A binder that meets the end of a helix faces a mixed chemical problem: it must cover hydrophobic side chains while accommodating charged residues and exposed backbone groups that would otherwise bond to water. The UPF0235 protein DMG21_15615, from an Acidobacteriota bacterium, presents such a site, formed largely by two helices and the loops that follow them. The binder considered here is a nanobody. Neither its affinities nor its structures come from experiment; all are computed predictions.

The target sequence, which may represent one domain of the protein, is: MTDFRIEGKNLTFWVTVKPKSSRERLSTSSSGELCLAVHAPPVEGLANQACVRLLAESLGLPKNSIAIVAGRRSRRKLIRISGNACAGALSKLKALAGEGRSNR

The starting nanobody, numbered sequentially and not by an antibody convention, is: EVQLVESGGGLVQAGGSLRLSCAASGSISSFRLMGWYRQAPGKQRVVVASISGGGITLYSNSVKGRFTISRDNAKNTVYLQMNSLKPEDTAVYYCWLTGASSREYWGQGTQVTVSS

Modelled complex:
Amino acid sequence: MTDFRIEGKNLTFWVTVKPKSSRERLSTSSSGELCLAVHAPPVEGLANQACVRLLAESLGLPKNSIAIVAGRRSRRKLIRISGNACAGALSKLKALAGEGRSNR
Amino acid sequence: EVQLVESGGGLVQAGGSLRLSCAASGSISSFRLMGWYRQAPGKQRVVVASISGGGITLYSNSVKGRFTISRDNAKNTVYLQMNSLKPEDTAVYYCWLTGASSREYWGQGTQVTVSS
């Protein structure tokens, strides 16, 4: 189960990036872990760039609202979404897990 | 202003299928994301599925494998094919989009009722 942390207008959560994938997807595992499958190879700058792009596209957010704040050299990365888009992003992420209620 | 018009709702027995359509019209230059939310009686409105301009799809876990979202960019229209419907899919389904400015637009909703 992925933990979502909200502080003000900042939403943070962990994702696991799967590089060299044939399809790009934001999904959850059976254990509720958020996964990003990206085409990019497992090279730090390329994988990080693909991670931010796929999150922005999947959630309908500007790229500049999304940052990797830990794990830039790891397939497990801590993501921060900032600004007014946090609530809508949280709602979509929770729906991927299939349980829980939307935040207001 | 952007207008969203949903169609295709109705009453269906469990195990059946429905196809929802949503056309976007008005002063729209582009969209980031289009999709569907639903609201069951007494519940909060939750996302069902979305599709980006680049074709990236997202599905809630409760509908994955049963529902398919698609779009026709020329018509600014999104479709939701709903197969293997269950009574728990009963809800008002709302078309939704986010434009380039991240402003959200909502349709009026279409009722889907799945009887046992």

In the starting model, the binder's CDR1 lies over target residues Ser58 to Gly60, and its CDR2 meets Leu54, Glu57 and Leu96. Framework residues rest against target Lys92 and Ala95, while binder Trp96, in CDR3, also contacts Lys92. Each variant is compared with the reference, meaning the best design up to that point, and every change is made in the binder.

The first variant, Leu58Val, shortens a CDR2 side chain that rests against target Leu96. It is predicted to diminish binding greatly, and the complex can no longer be modelled with confidence. Valine is still hydrophobic, but it branches closer to the backbone and probably lacks the reach to meet Leu96.

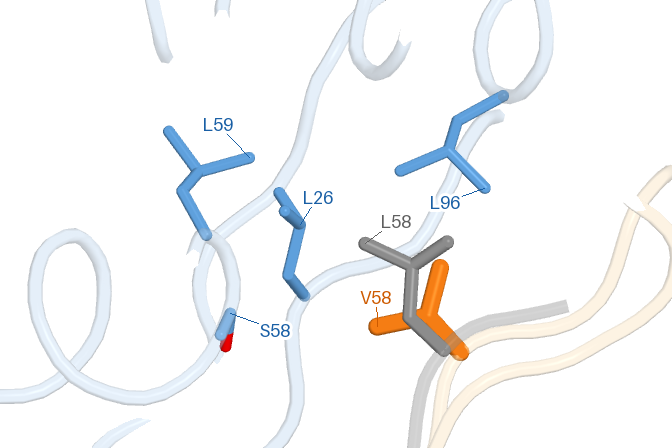
Leu58Val is shown near target Leu26, Ser58, Leu59 and Leu96, with the old side chain in gray, the new one in orange and target residues in blue. Throughout, dashed lines are the polar contacts of just the one model drawn; only those that persist from model to model count as bonds in the text.

Arg32Tyr replaces a CDR1 arginine that lies against target Gly60, in the loop just beyond a helix. A large reduction in affinity is expected, with no reliable binding arrangement emerging. A rigid, neutral ring may be a poor substitute for a flexible, charged chain beside this stretch of backbone.

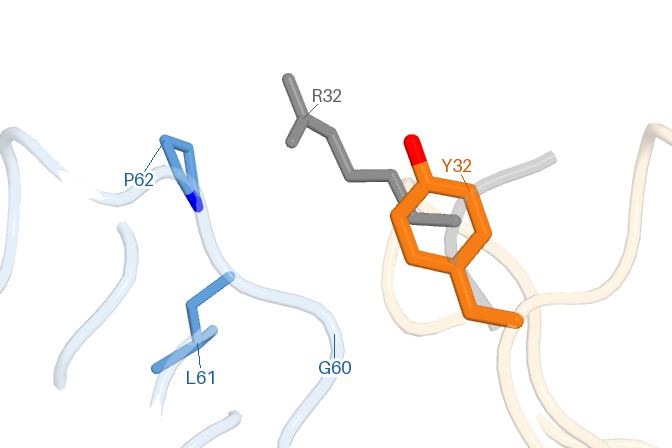
Arg32Tyr is shown beside target Gly60, Leu61 and Pro62.

Leu33Met and Ser52Pro are introduced together. Binder Leu33, in CDR1, contacts target Ser58, Leu59, Gly60 and Lys92, while Ser52, in CDR2, hydrogen-bonds to target Glu57. The pair is predicted to diminish binding sharply and leaves the docking uncertain. Proline removes a hydroxyl and constrains the backbone, and methionine alters the shape of a well-surrounded side chain, but their effects cannot be separated.

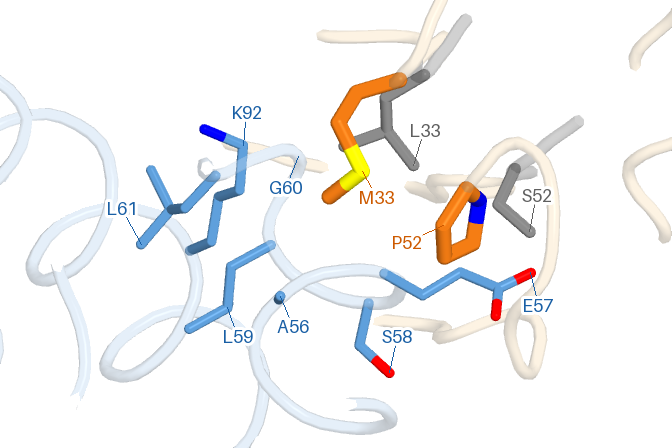
Leu33Met and Ser52Pro are overlaid on the reference pose, near target Ala56 to Leu61 and Lys92.

Arg32Lys exchanges the arginine against target Gly60 for the other strongly basic residue. Expected affinity is essentially unchanged, and the starting design remains the reference. The lysine keeps no consistent contact with the target, which suggests that, in this design, length or positive charge matters more than the particular contact with Gly60.

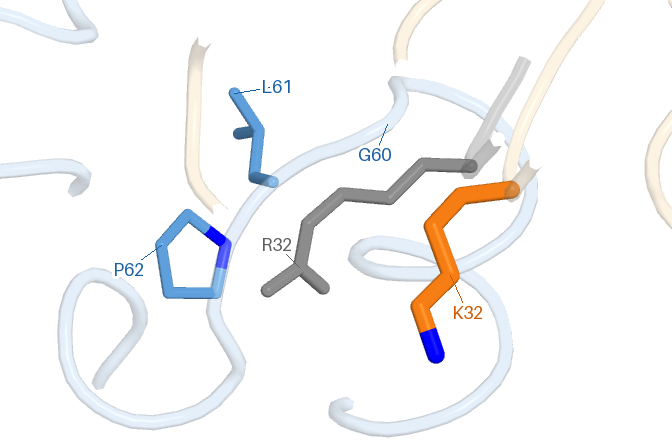
Arg32Lys is shown with target Gly60, Leu61 and Pro62.

Thr57Glu and Tyr59His alter two CDR2 residues that only graze the target, at Arg25 and Leu96 respectively. Together they are predicted to boost binding, and this variant becomes the reference. The new glutamate finds no lasting partner, and the histidine merely brushes Leu96. The gains appear elsewhere: binder Arg32 now hydrogen-bonds to the backbone of target Leu61, and binder Asn61 meets target Gly98. The benefit may therefore be indirect, and it cannot be assigned to either change alone.

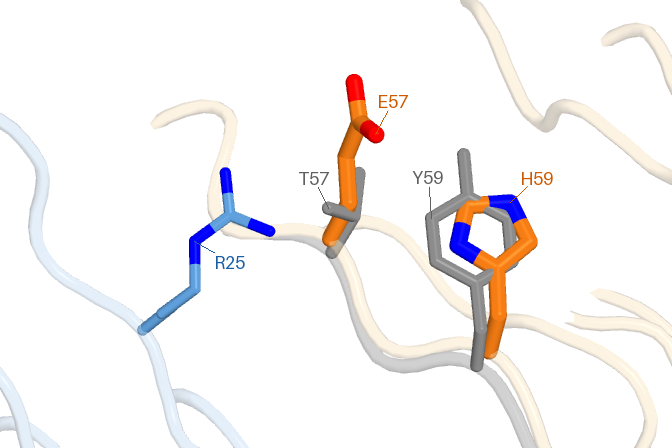
Thr57Glu and Tyr59His are shown with target Arg25.

Gly54Arg adds a long, basic side chain to CDR2, where the glycine in the current reference makes only slight contact with target Glu57. Predicted binding stays about level, so the change is not kept. The arginine lies against Glu57 and forms salt bridges with both it and target Glu24, but it also approaches target Arg53. Repulsion from that like charge, along with the cost of shedding water, may cancel the attraction.

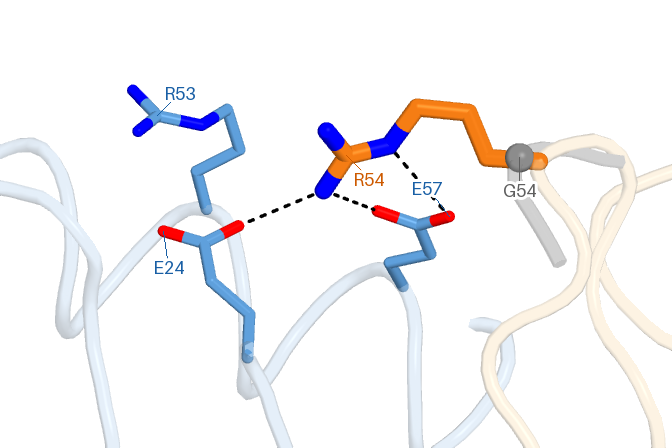
Gly54Arg is shown among target Glu24, Arg53 and Glu57.

Ser50Trp places the largest aromatic side chain at a CDR2 position where serine scarcely reaches target Ser58. This change is expected to enhance affinity greatly and is carried into the reference. The tryptophan lies against target Lys92 and Leu96 and hydrogen-bonds to the backbone of target Ser58, while the binder's own Leu58 gains contacts with target Leu26 and Ser58. The indole appears to fill a space between the two helices, covering nonpolar surface while offering its NH to a backbone carbonyl.

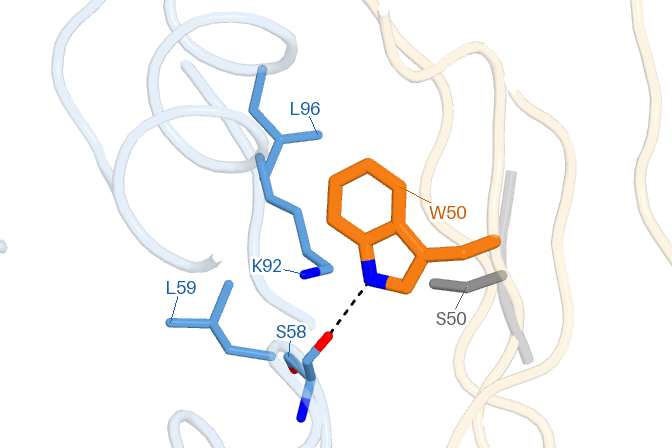
Ser50Trp is shown with target Ser58, Leu59, Lys92 and Leu96.

Arg32Leu is next combined with Gly55Lys. Binder Arg32 now contacts target Gly60 and Pro62 as well as bonding to the Leu61 backbone, whereas Gly55, in CDR2, just brushes target Glu57. The combination is predicted to diminish binding severely, and no dependable model of the complex results. Leucine cannot supply the arginine's hydrogen bond, although the loss of glycine's backbone freedom could also be responsible.

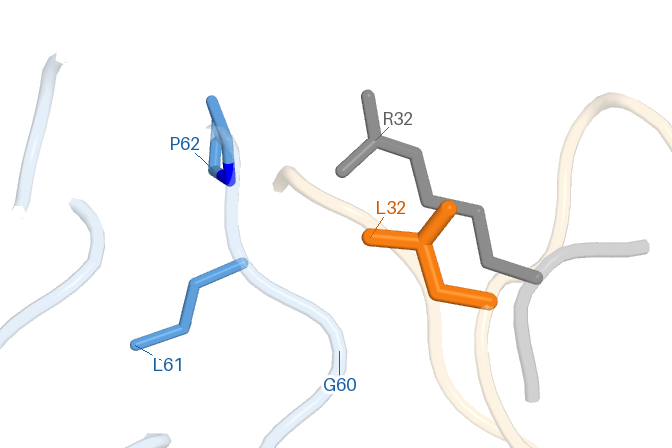
Arg32Leu is shown near target Gly60, Leu61 and Pro62.

Arg32His, made alone, offers a polar ring in place of the arginine that spans target Gly60 to Pro62. The variant is expected to reduce affinity substantially. Histidine holds no stable contact, and the nanobody shifts. Binder Leu33 picks up target Ser58, but binder Leu58 loses it, and framework Ser60 and Asn61 lose their packing and backbone hydrogen bond, respectively, with target Ala95. A shorter, largely neutral residue here seems to unsettle even distant parts of the interface.

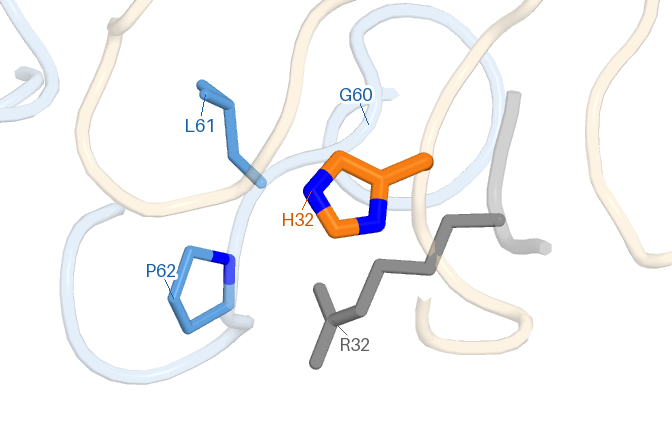
Arg32His is shown beside the target loop of Gly60, Leu61 and Pro62.

Arg32Gly removes the side chain that bonds to the target Leu61 backbone. The prediction is again for greatly diminished binding, this time without a trustworthy placement of the nanobody. Since glycine has no bulk to obstruct the target, the loss probably reflects the missing arginine, perhaps compounded by a looser CDR1.

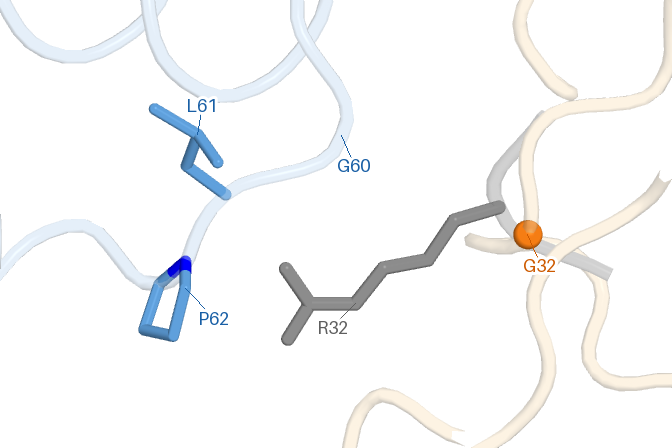
Arg32Gly is overlaid on the reference pose, with target Gly60, Leu61 and Pro62.

Ser52Tyr retains a hydroxyl but moves it to the end of a ring, at the position where serine touches and hydrogen-bonds to target Glu57. Affinity is expected to be much reduced, and the binding mode becomes uncertain. The tyrosine hydroxyl probably lies too far out to reproduce the bond, and the ring may crowd the helix.

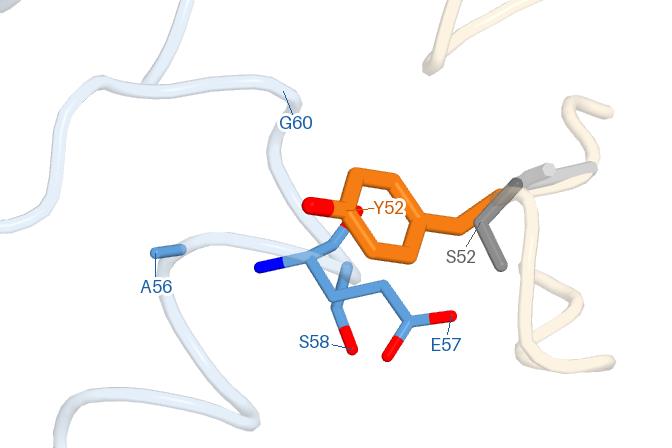
Ser52Tyr is overlaid on the reference pose, near target Ala56, Glu57, Ser58 and Gly60.

Ser52Phe puts a wholly nonpolar ring in place of the same partner of target Glu57. It too is predicted to diminish binding strongly and yields no convincing complex. Taken with tyrosine, this suggests that the position needs a small hydrogen-bond donor, a reading also consistent with the proline-containing variant.

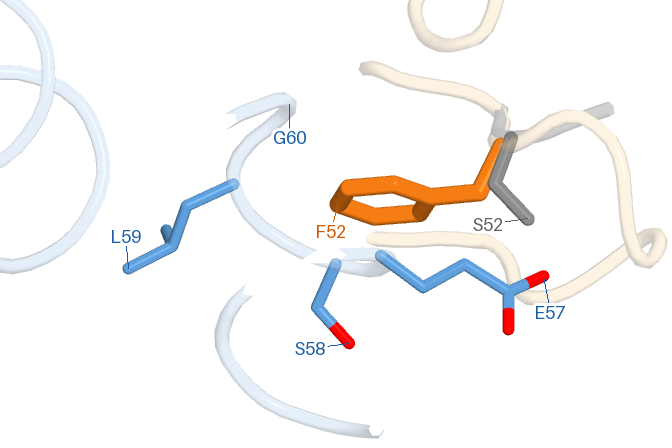
Ser52Phe is overlaid on the reference pose, near target Glu57 to Gly60.

Leu33Phe enlarges the hydrophobic residue that, in the current reference, sits against target Leu59, Gly60 and Lys92. A steep reduction in affinity is expected, and the nanobody cannot be positioned reliably. Hydrophobicity alone seems insufficient, as a flat ring may not fit the space that a branched leucine occupies.

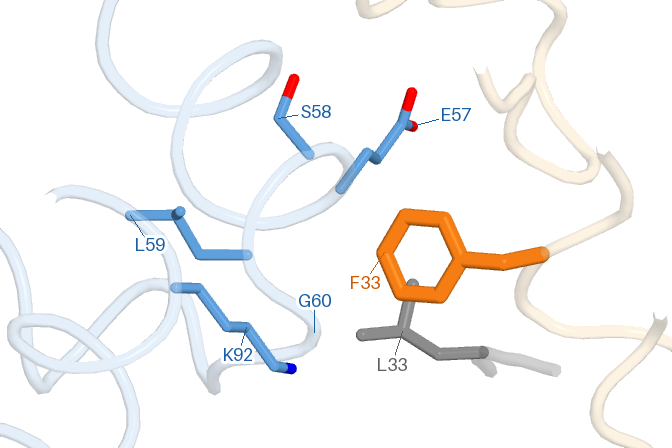
Leu33Phe is shown with target Glu57 to Gly60 and Lys92.

Arg32Gln substitutes a neutral amide, still able to donate hydrogen bonds, for the arginine along target Gly60, Leu61 and Pro62. This is predicted to diminish binding markedly. Glutamine only skims Gly60 and does not recover the backbone bond. Polarity is apparently not enough, and the position may require length and positive charge, which could suit the carbonyls exposed at the end of a helix.

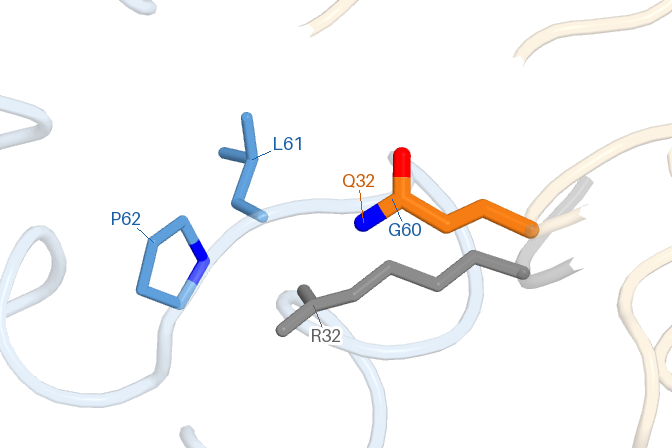
Arg32Gln is shown next to target Gly60, Leu61 and Pro62.

Trp50Asp puts a short acid in place of the indole that contacts target Lys92 and Leu96 and bonds to the Ser58 backbone. The change is expected to reduce affinity by a wide margin. Aspartate does form a salt bridge with Lys92, but the tryptophan's other interactions disappear, and binder Leu58 loses its contacts with target Leu26, Ser58 and Leu96. One ion pair seems poor compensation for a disrupted hydrophobic cluster.

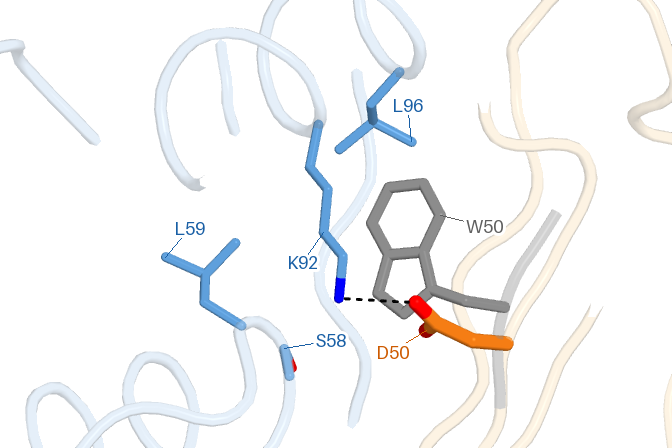
Trp50Asp is shown with target Ser58, Leu59, Lys92 and Leu96.

Leu33Arg introduces a positive charge where leucine meets target Leu59, Gly60 and Lys92. Binding is predicted to be heavily diminished, with no well-defined complex. Arginine would bring charge close to Lys92 and, like phenylalanine, probably fits poorly into a space suited to leucine.

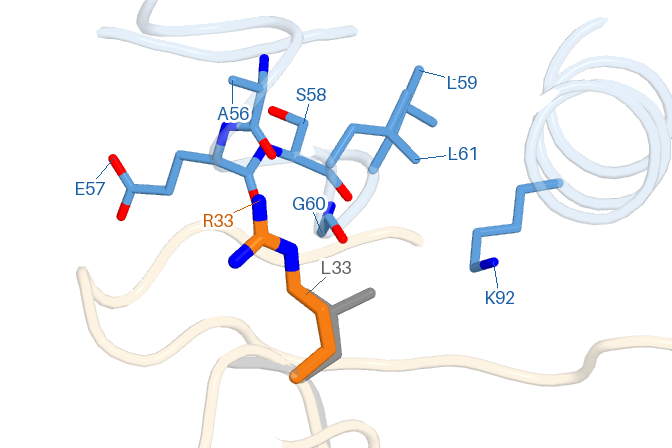
Leu33Arg is overlaid on the reference pose, near target Ala56 to Leu61 and Lys92.

Gly54Arg is now tested in the reference containing Trp50, where the glycine's backbone hydrogen-bonds to target Glu57. Here the change is expected to enhance affinity, and it is retained. The arginine preserves the backbone bond and adds side-chain contact with Glu57, showing neither the earlier salt bridges nor the close approach to target Arg53. The tryptophan may have settled CDR2 so that the arginine adds contact with less repulsion, although the contacts alone do not establish this.

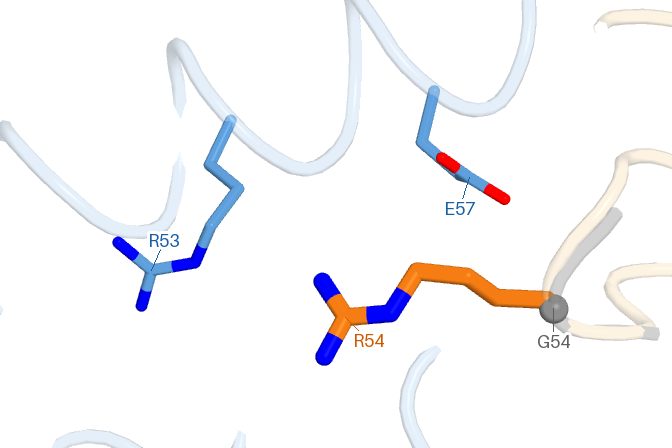
Gly54Arg is shown with target Arg53 and Glu57.

This variant is the best design overall. It carries Ser50Trp, Gly54Arg, Thr57Glu and Tyr59His, is predicted to bind far more strongly than the starting nanobody, and has a confidently modelled interface.

Its sequence is: EVQLVESGGGLVQAGGSLRLSCAASGSISSFRLMGWYRQAPGKQRVVVAWISGRGIELHSNSVKGRFTISRDNAKNTVYLQMNSLKPEDTAVYYCWLTGASSREYWGQGTQVTVSS

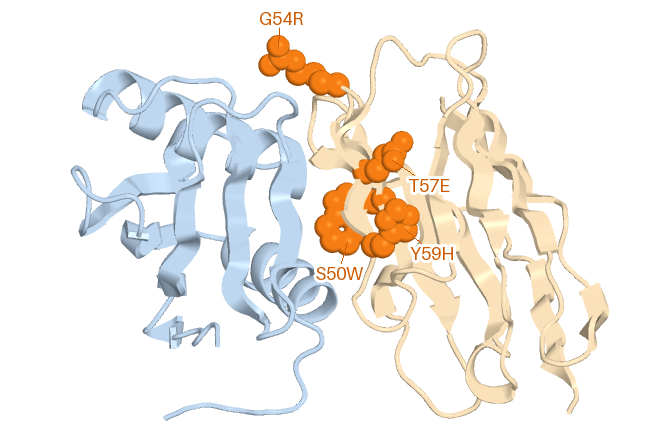
The final complex is shown with the target in pale blue, the binder in pale orange and the side chains that differ from the start as orange spheres.

The predictions favor a binder with a hydrophobic centre: tryptophan at position 50, covering target Lys92 and Leu96 and bonding to the Ser58 backbone, flanked by leucines at positions 33 and 58. Target Glu57 is best served by a small donor, serine, at binder position 52, with arginine at 54 helping in the design that contains Trp50. The target loop from Gly60 to Pro62 favors a long, basic residue at binder position 32, preferably arginine, since lysine is tested and tolerated only in the starting design. Binder Glu57 and His59 are favored as a pair, while the contacts of binder Ile56, Ser60, Asn61 and Trp96 persist but are untested. The changes to avoid, according to the predictions, are neutral residues at 32, phenylalanine or arginine at 33, aromatic rings at 52, a shorter side chain at 58, and trading the indole at 50 for a salt bridge.